Designing a nanobody against a SWIM-type domain

This site poses a problem of mixed chemistry. The target, a SWIM-type domain-containing protein, exposes greasy side chains on its strands, interspersed with polar groups and flanked by acidic residues. A binder must cover the former without leaving the latter short of partners. All structures and outcomes here are computed, and none has been tested experimentally.

The target sequence is: MSANTIRKAKKLVEAGGVVKLEDDLFQVKSSSNPEQSYIVTSDTCECPGFKNFYKFHHGKGLKANCSHLEAIRIFKKENS

The starting nanobody is: QVQLQESGGGLVQAGGSLRLSCAASGSISSFNYVGWYRQAPGKQRELVAHSISNGITYYADSVKGRFTISRDNAKNTVYLQMNSLKPEDTAVYYCNALRPLRGLNVAKYWGQGTQVTVSS

Numbering runs sequentially along each chain, without an antibody scheme. Initially, the binder's CDR2 loop lies near target Thr44 to Tyr54, while its CDR3 loop reaches Val19, Gln27 and Glu35.

The first candidate carries P100I in CDR3, where the proline makes no steady contact. Is it predicted to bind worse than the starting design? No, it is predicted to bind better. Ile100 rests against target Tyr38 and Ile39, probably helping by covering strand surface that proline left unused. P100I is carried forward.

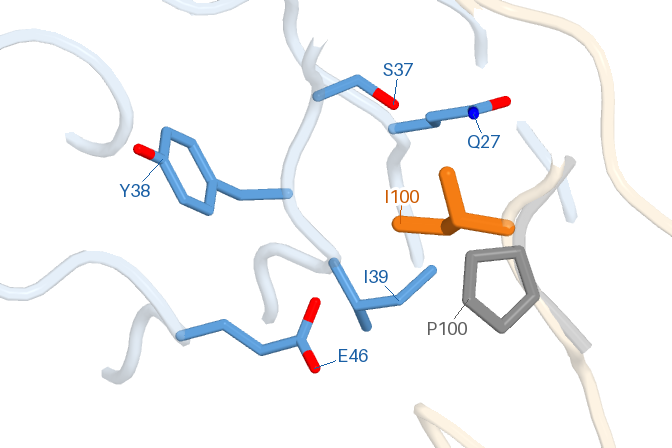
P100I near target Tyr38 and Ile39, with the old side chain gray, the new one orange and target residues blue. Throughout, dashed lines are the polar contacts of just the one model drawn; some don't hold up in repeat predictions, and the text doesn't count them.

L104W replaces a CDR3 leucine that lies against target Gly17, Val19, Gln27 and Lys29. Is the modelled binding better, worse or equivalent? Equivalent, so the leucine stays. Tryptophan covers the same residues and gains a backbone hydrogen bond to Gln27, but binder Arg102 and Gly103 lose bonds to target Glu35 and Ser37. The gains and losses may cancel.

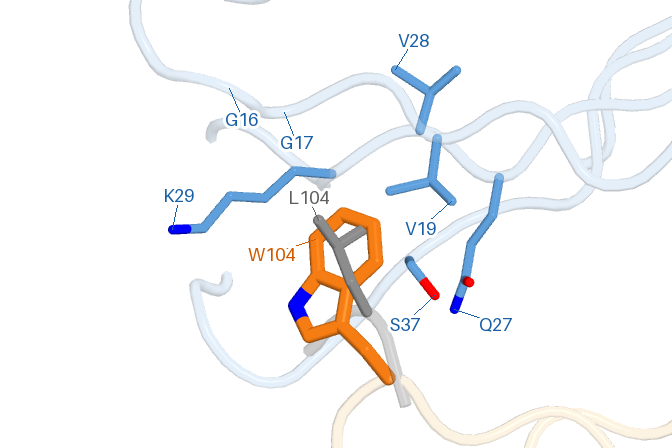
L104W beside target Gly17, Val19, Gln27 and Lys29.

Suppose R102Y replaces the CDR3 arginine that forms a salt bridge with target Glu35. Would predicted binding become poorer? No, it is about as good as before, and the arginine is retained. Tyrosine only grazes Glu35, suggesting that the bridge contributes little, as is common for charge pairs exposed to water.

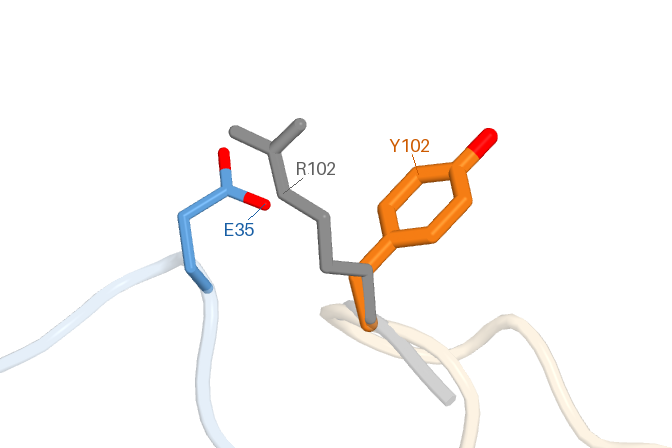
R102Y beside target Glu35.

Another candidate pairs N54E with L104V. In CDR2, Asn54 hydrogen-bonds to the backbone of target Cys45 and touches Lys51, while Leu104 covers the patch around target Val19. Does the pair compromise predicted recognition? Yes, and it is dropped. Glu54 forms a salt bridge with Lys51 but gives up the backbone bond, and the shorter Val104 no longer reaches Gly17 or Val19. Either loss could be responsible.

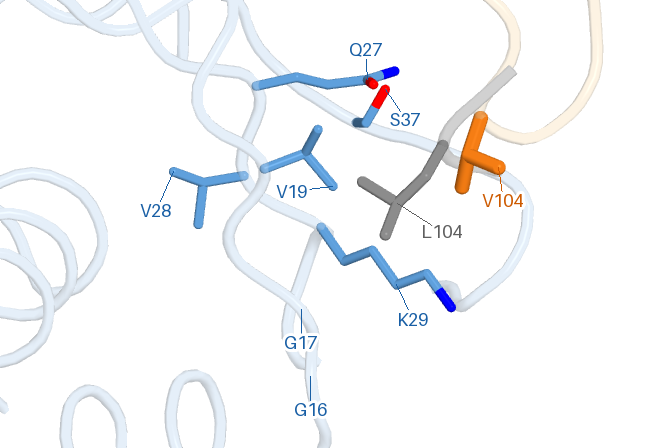
L104V near target Val19, Gln27 and Lys29.

L101S changes a CDR3 leucine with no lasting target contact. Does it help or harm predicted binding? Neither, really, and it is not adopted. Serine makes no steady contact either, so this position probably contributes little to the interface.

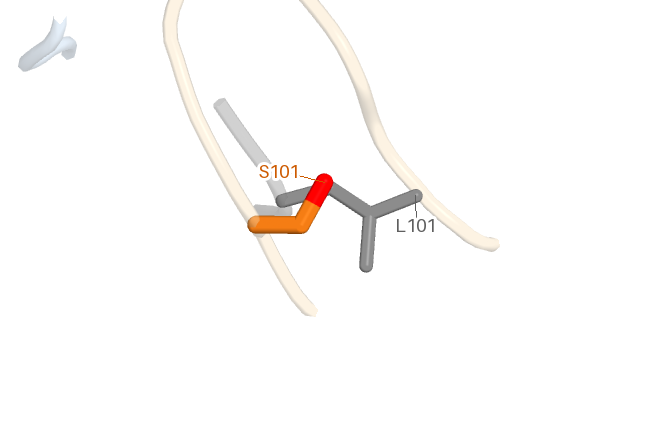
L101S, with no target residue close enough to be drawn.

N54G, I56V and I100G come together. Binder Asn54 bonds to the Cys45 backbone, Ile56 in CDR2 touches target Thr44, Phe50 and Tyr54, and Ile100 covers Tyr38 and Ile39. Is this candidate expected to bind worse than the best design so far? Yes, worse, and it is set aside. Val56 keeps the same partners, but Gly54 loses the hydrogen bond and Gly100 loses its hold on the strand. The glycines, which also loosen loops, are the likelier causes, though neither is tested alone.

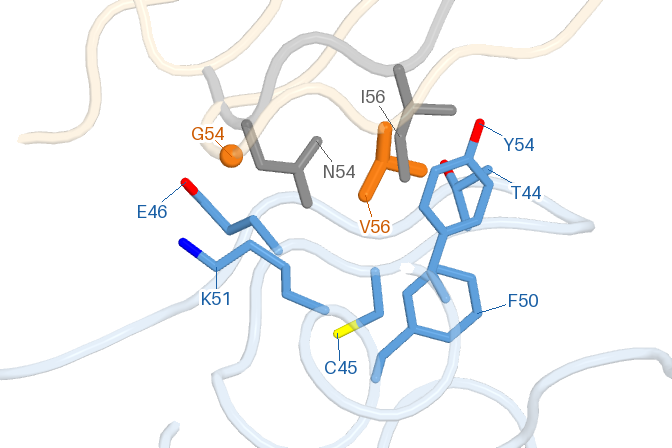
I56V and N54G near target Thr44, Cys45, Phe50, Lys51 and Tyr54.

S53E replaces a CDR2 serine that hydrogen-bonds to target Glu46. Is the predicted result a better, worse or equivalent binder? A worse one, so serine stays. Glu53 reaches target Lys51 for a salt bridge but puts negative charge beside Glu46, and binder Asn54 loses its bond to Cys45. Repulsion and lost hydrogen bonds probably outweigh the new bridge.

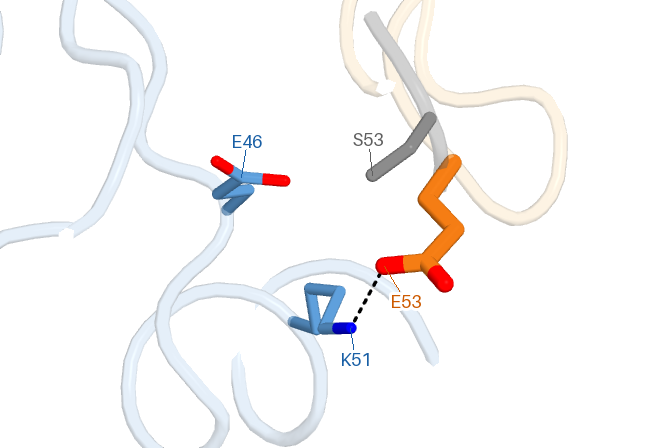
S53E beside target Glu46 and Lys51.

Suppose V106L replaces a CDR3 valine that only brushes target Leu21 and Gln27. Would the modelled binder become poorer? No, it becomes better. Leucine settles against both residues, and binder Leu104 gains a backbone hydrogen bond to Gln27. The extra reach probably closes a gap over the strands. V106L joins the best design so far.

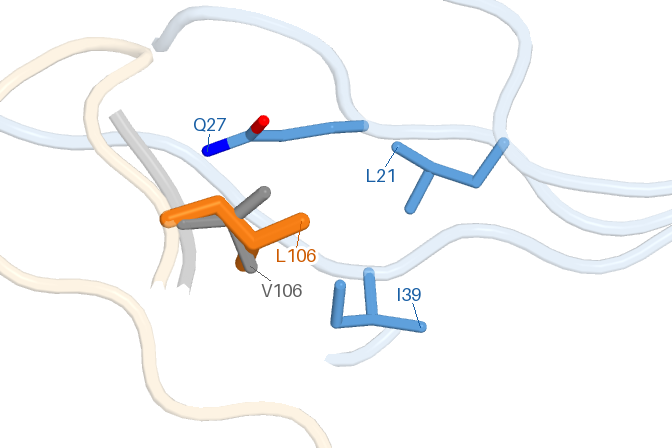
V106L beside target Leu21, Gln27 and Ile39.

I56V now comes with K108R. Binder Ile56 touches target Thr44, Phe50 and Tyr54, while Lys108 in CDR3 makes only slight contact with target Leu21. Do these mutations compromise recognition in the model? No, predicted recognition improves, and both are kept. Arg108 forms a salt bridge with target Glu22, which also gains a hydrogen bond from framework Tyr37 while losing its bridge to framework Arg45. Val56 retains only Thr44 here. The new arrangement around Glu22 is a plausible cause, but the mutations' separate effects are unknown.

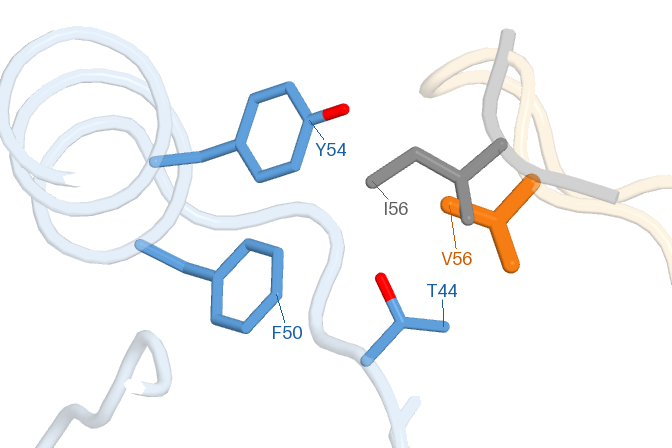
I56V near target Thr44, Phe50 and Tyr54.

A candidate combines I52L, Y58G and L98I. In CDR2, Ile52 touches target Glu46 and Tyr58 has no steady partner; in CDR3, Leu98 skims target Leu21, Leu25 and Ile39. Does the set help or harm computed binding? It helps, and all three are carried forward. Leu52 nestles among Ile39, Thr44, Cys45 and Glu46, Ile98 presses on Ile39, and Gly58 remains out of contact. Binder Tyr33 also meets Ile39, and His50 hydrogen-bonds to Thr44. Closer packing around Ile39 may explain the gain, though no single mutation can claim it.

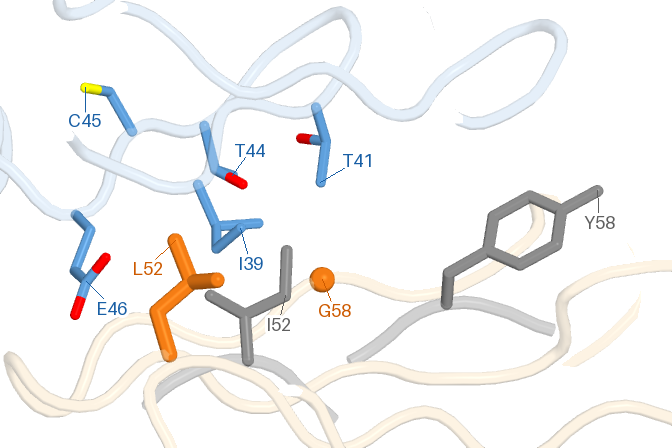
I52L and Y58G with target Ile39, Thr41, Thr44, Cys45 and Glu46.

L52N, I98F and R102K alter the binder leucine in that niche, the isoleucine on target Ile39 and the arginine paired with target Glu35. Is predicted binding worse than for the best design so far? Yes, far worse, and none is kept. Lys102 preserves the bridge, and Phe98 touches Leu21, Leu25 and Ile39. Asn52 bonds to the Cys45 backbone but leaves Ile39 and Thr44, while binder His50 and Asn54 lose hydrogen bonds. Disruption of CDR2 is a likely cause, although the bulkier Phe98 may contribute.

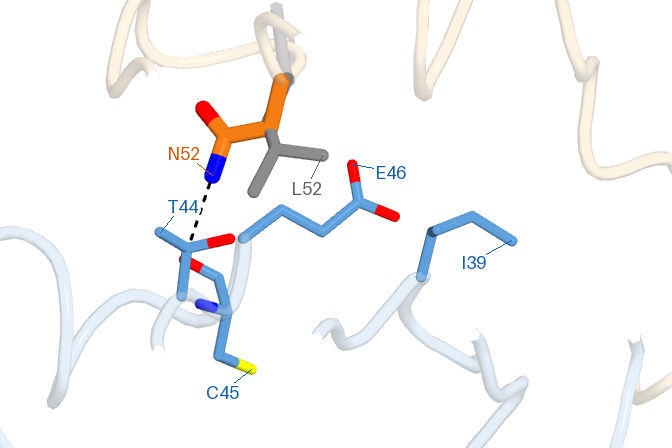
L52N near target Ile39, Thr44, Cys45 and Glu46.

Consider L52E, V56I and L106Y together. Binder Leu52 fills the niche beside target Ile39, Val56 touches Thr44 and Phe50, and Leu106 lies on Leu21 and Gln27. Is binding predicted to be better, worse or equivalent? Worse, so the set is discarded. Glu52 hydrogen-bonds to Thr44 but loses Ile39 and brings a like charge toward Glu46. Ile56 adds contact with Tyr54, while Tyr106 loses Gln27. The changes at 52 and 106 could each account for the decline.

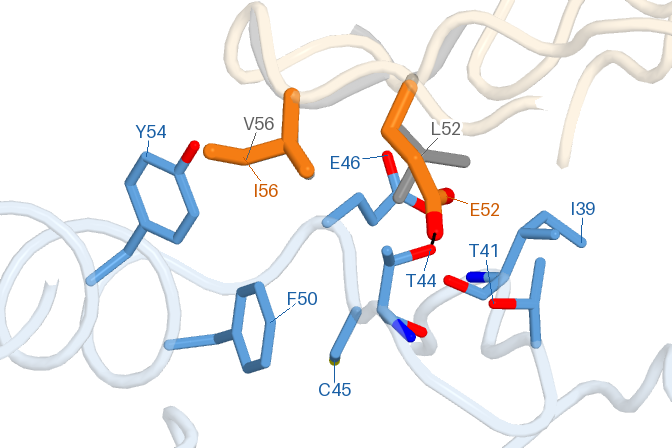
L52E and V56I near target Ile39, Thr44, Glu46, Phe50 and Tyr54.

Suppose L52R alone replaces the leucine lying against target Ile39, Thr44, Cys45 and Glu46. Would the predicted binder be poorer? Yes, much poorer, and leucine stays. Arginine hydrogen-bonds to Thr44 and the Ile39 backbone, but forms no salt bridge with Glu46. Meanwhile, binder His50 loses its bond to Thr44 and Ser53 its bond to Glu46. The long, charged side chain appears to fit badly and unsettle its neighbours.

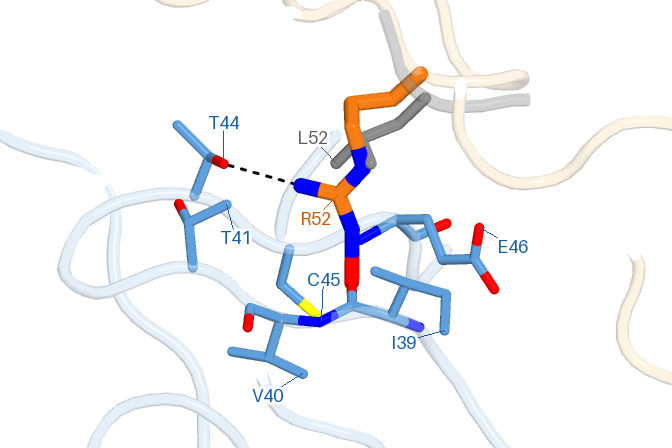
L52R among target Ile39, Thr44, Cys45 and Glu46.

L52I and I100V change two binder residues that touch target Ile39, with Leu52 also meeting Thr44 to Glu46 and Ile100 also meeting Tyr38. Do they compromise modelled recognition? Yes, and neither is adopted. Ile52 no longer reaches Ile39, and Val100 no longer reaches Tyr38. Both remain hydrophobic, so shape and reach probably matter, though the blame cannot be divided.

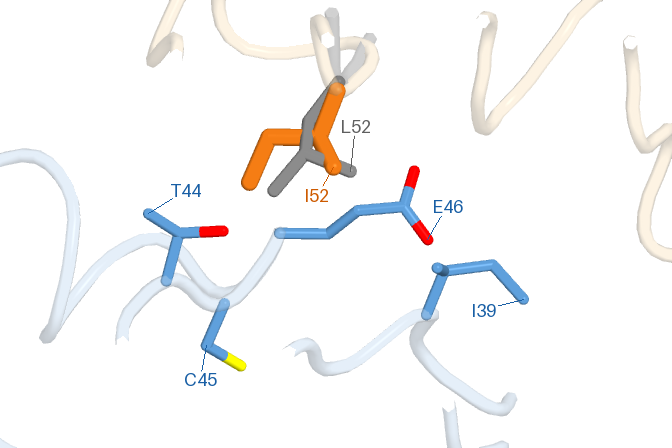
L52I near target Ile39, Thr44, Cys45 and Glu46.

N54F comes with L104F. Binder Asn54 now hydrogen-bonds to the target backbone from Cys45 to Cys47, and Leu104 covers Val19, Gln27 and Lys29. Do the mutations help or harm predicted binding? They harm it and are dropped. Phe54 spreads across Cys45, Glu46, Phe50, Lys51 and Tyr54 but loses the hydrogen bonds, while Phe104 adds Gly17 and Val28. Since tryptophan was tolerated at 104 earlier, the loss of Asn54 is the stronger suspect.

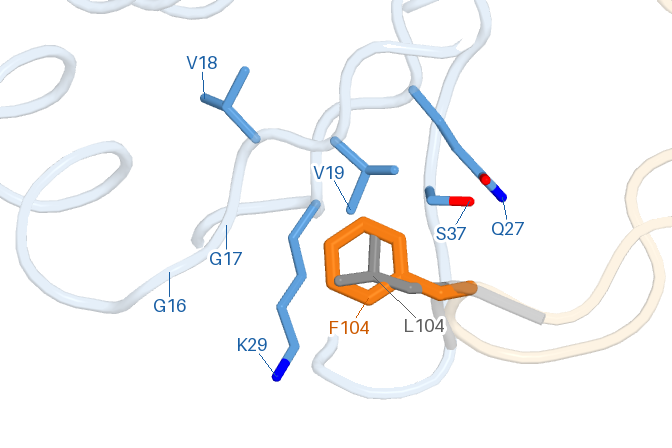
L104F near target Gly17, Val19, Gln27 and Lys29.

I100N replaces the CDR3 isoleucine resting on target Tyr38 and Ile39. Is this candidate predicted to bind worse than the best design so far? No, about the same, and isoleucine is retained. Asparagine loses Tyr38 but still touches Ile39 and hydrogen-bonds to Gln27 and Ser37. These polar contacts apparently compensate, so the position need not be hydrophobic.

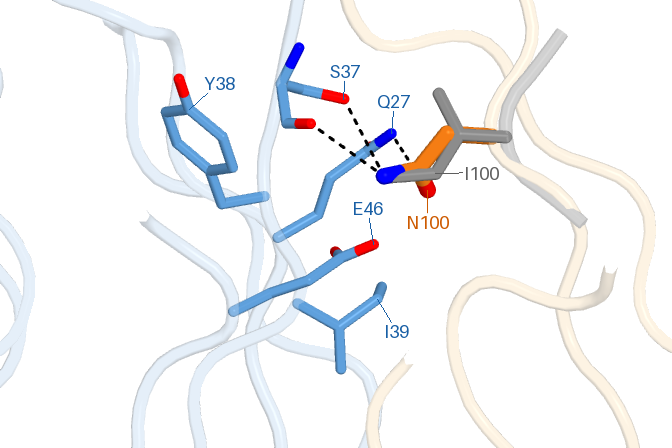
I100N beside target Gln27, Ser37, Tyr38 and Ile39.

The best design overall carries I52L, I56V, Y58G, L98I, P100I, V106L and K108R. It has a confidently modelled interface and is predicted to bind far better than the start.

Its sequence is: QVQLQESGGGLVQAGGSLRLSCAASGSISSFNYVGWYRQAPGKQRELVAHSLSNGVTGYADSVKGRFTISRDNAKNTVYLQMNSLKPEDTAVYYCNAIRILRGLNLARYWGQGTQVTVSS

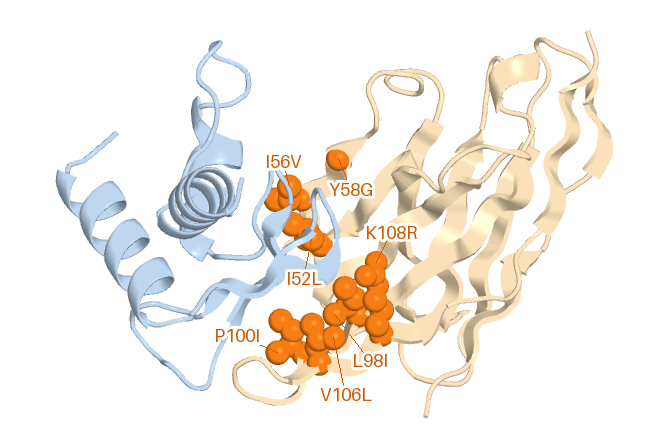
The final complex, with the target pale blue, the binder pale orange and side chains that differ from the start as orange spheres.

The predictions favor a binder that surrounds target Ile39 with well-fitted side chains. That means leucine at binder position 52, supported by Tyr33 and Ile98, and a residue at 100 that engages the strand through packing, as isoleucine does, or hydrogen bonds, as asparagine does. Leucine at 106 suits target Leu21 and Gln27, while leucine or tryptophan at 104 covers Val19 and Lys29.

Around target Thr44 to Cys47, the predictions favor neutral hydrogen-bond partners: binder His50, Ser53 and Asn54. Arg108 and Tyr37 complement target Glu22, whereas binder positions 101 and 102 tolerate the changes tried. The clearest things to avoid are arginine at 52 and negative charge at 53. Other replacements of Leu52, and any loss of Asn54, also appear only in candidates predicted to bind worse, though always alongside other mutations.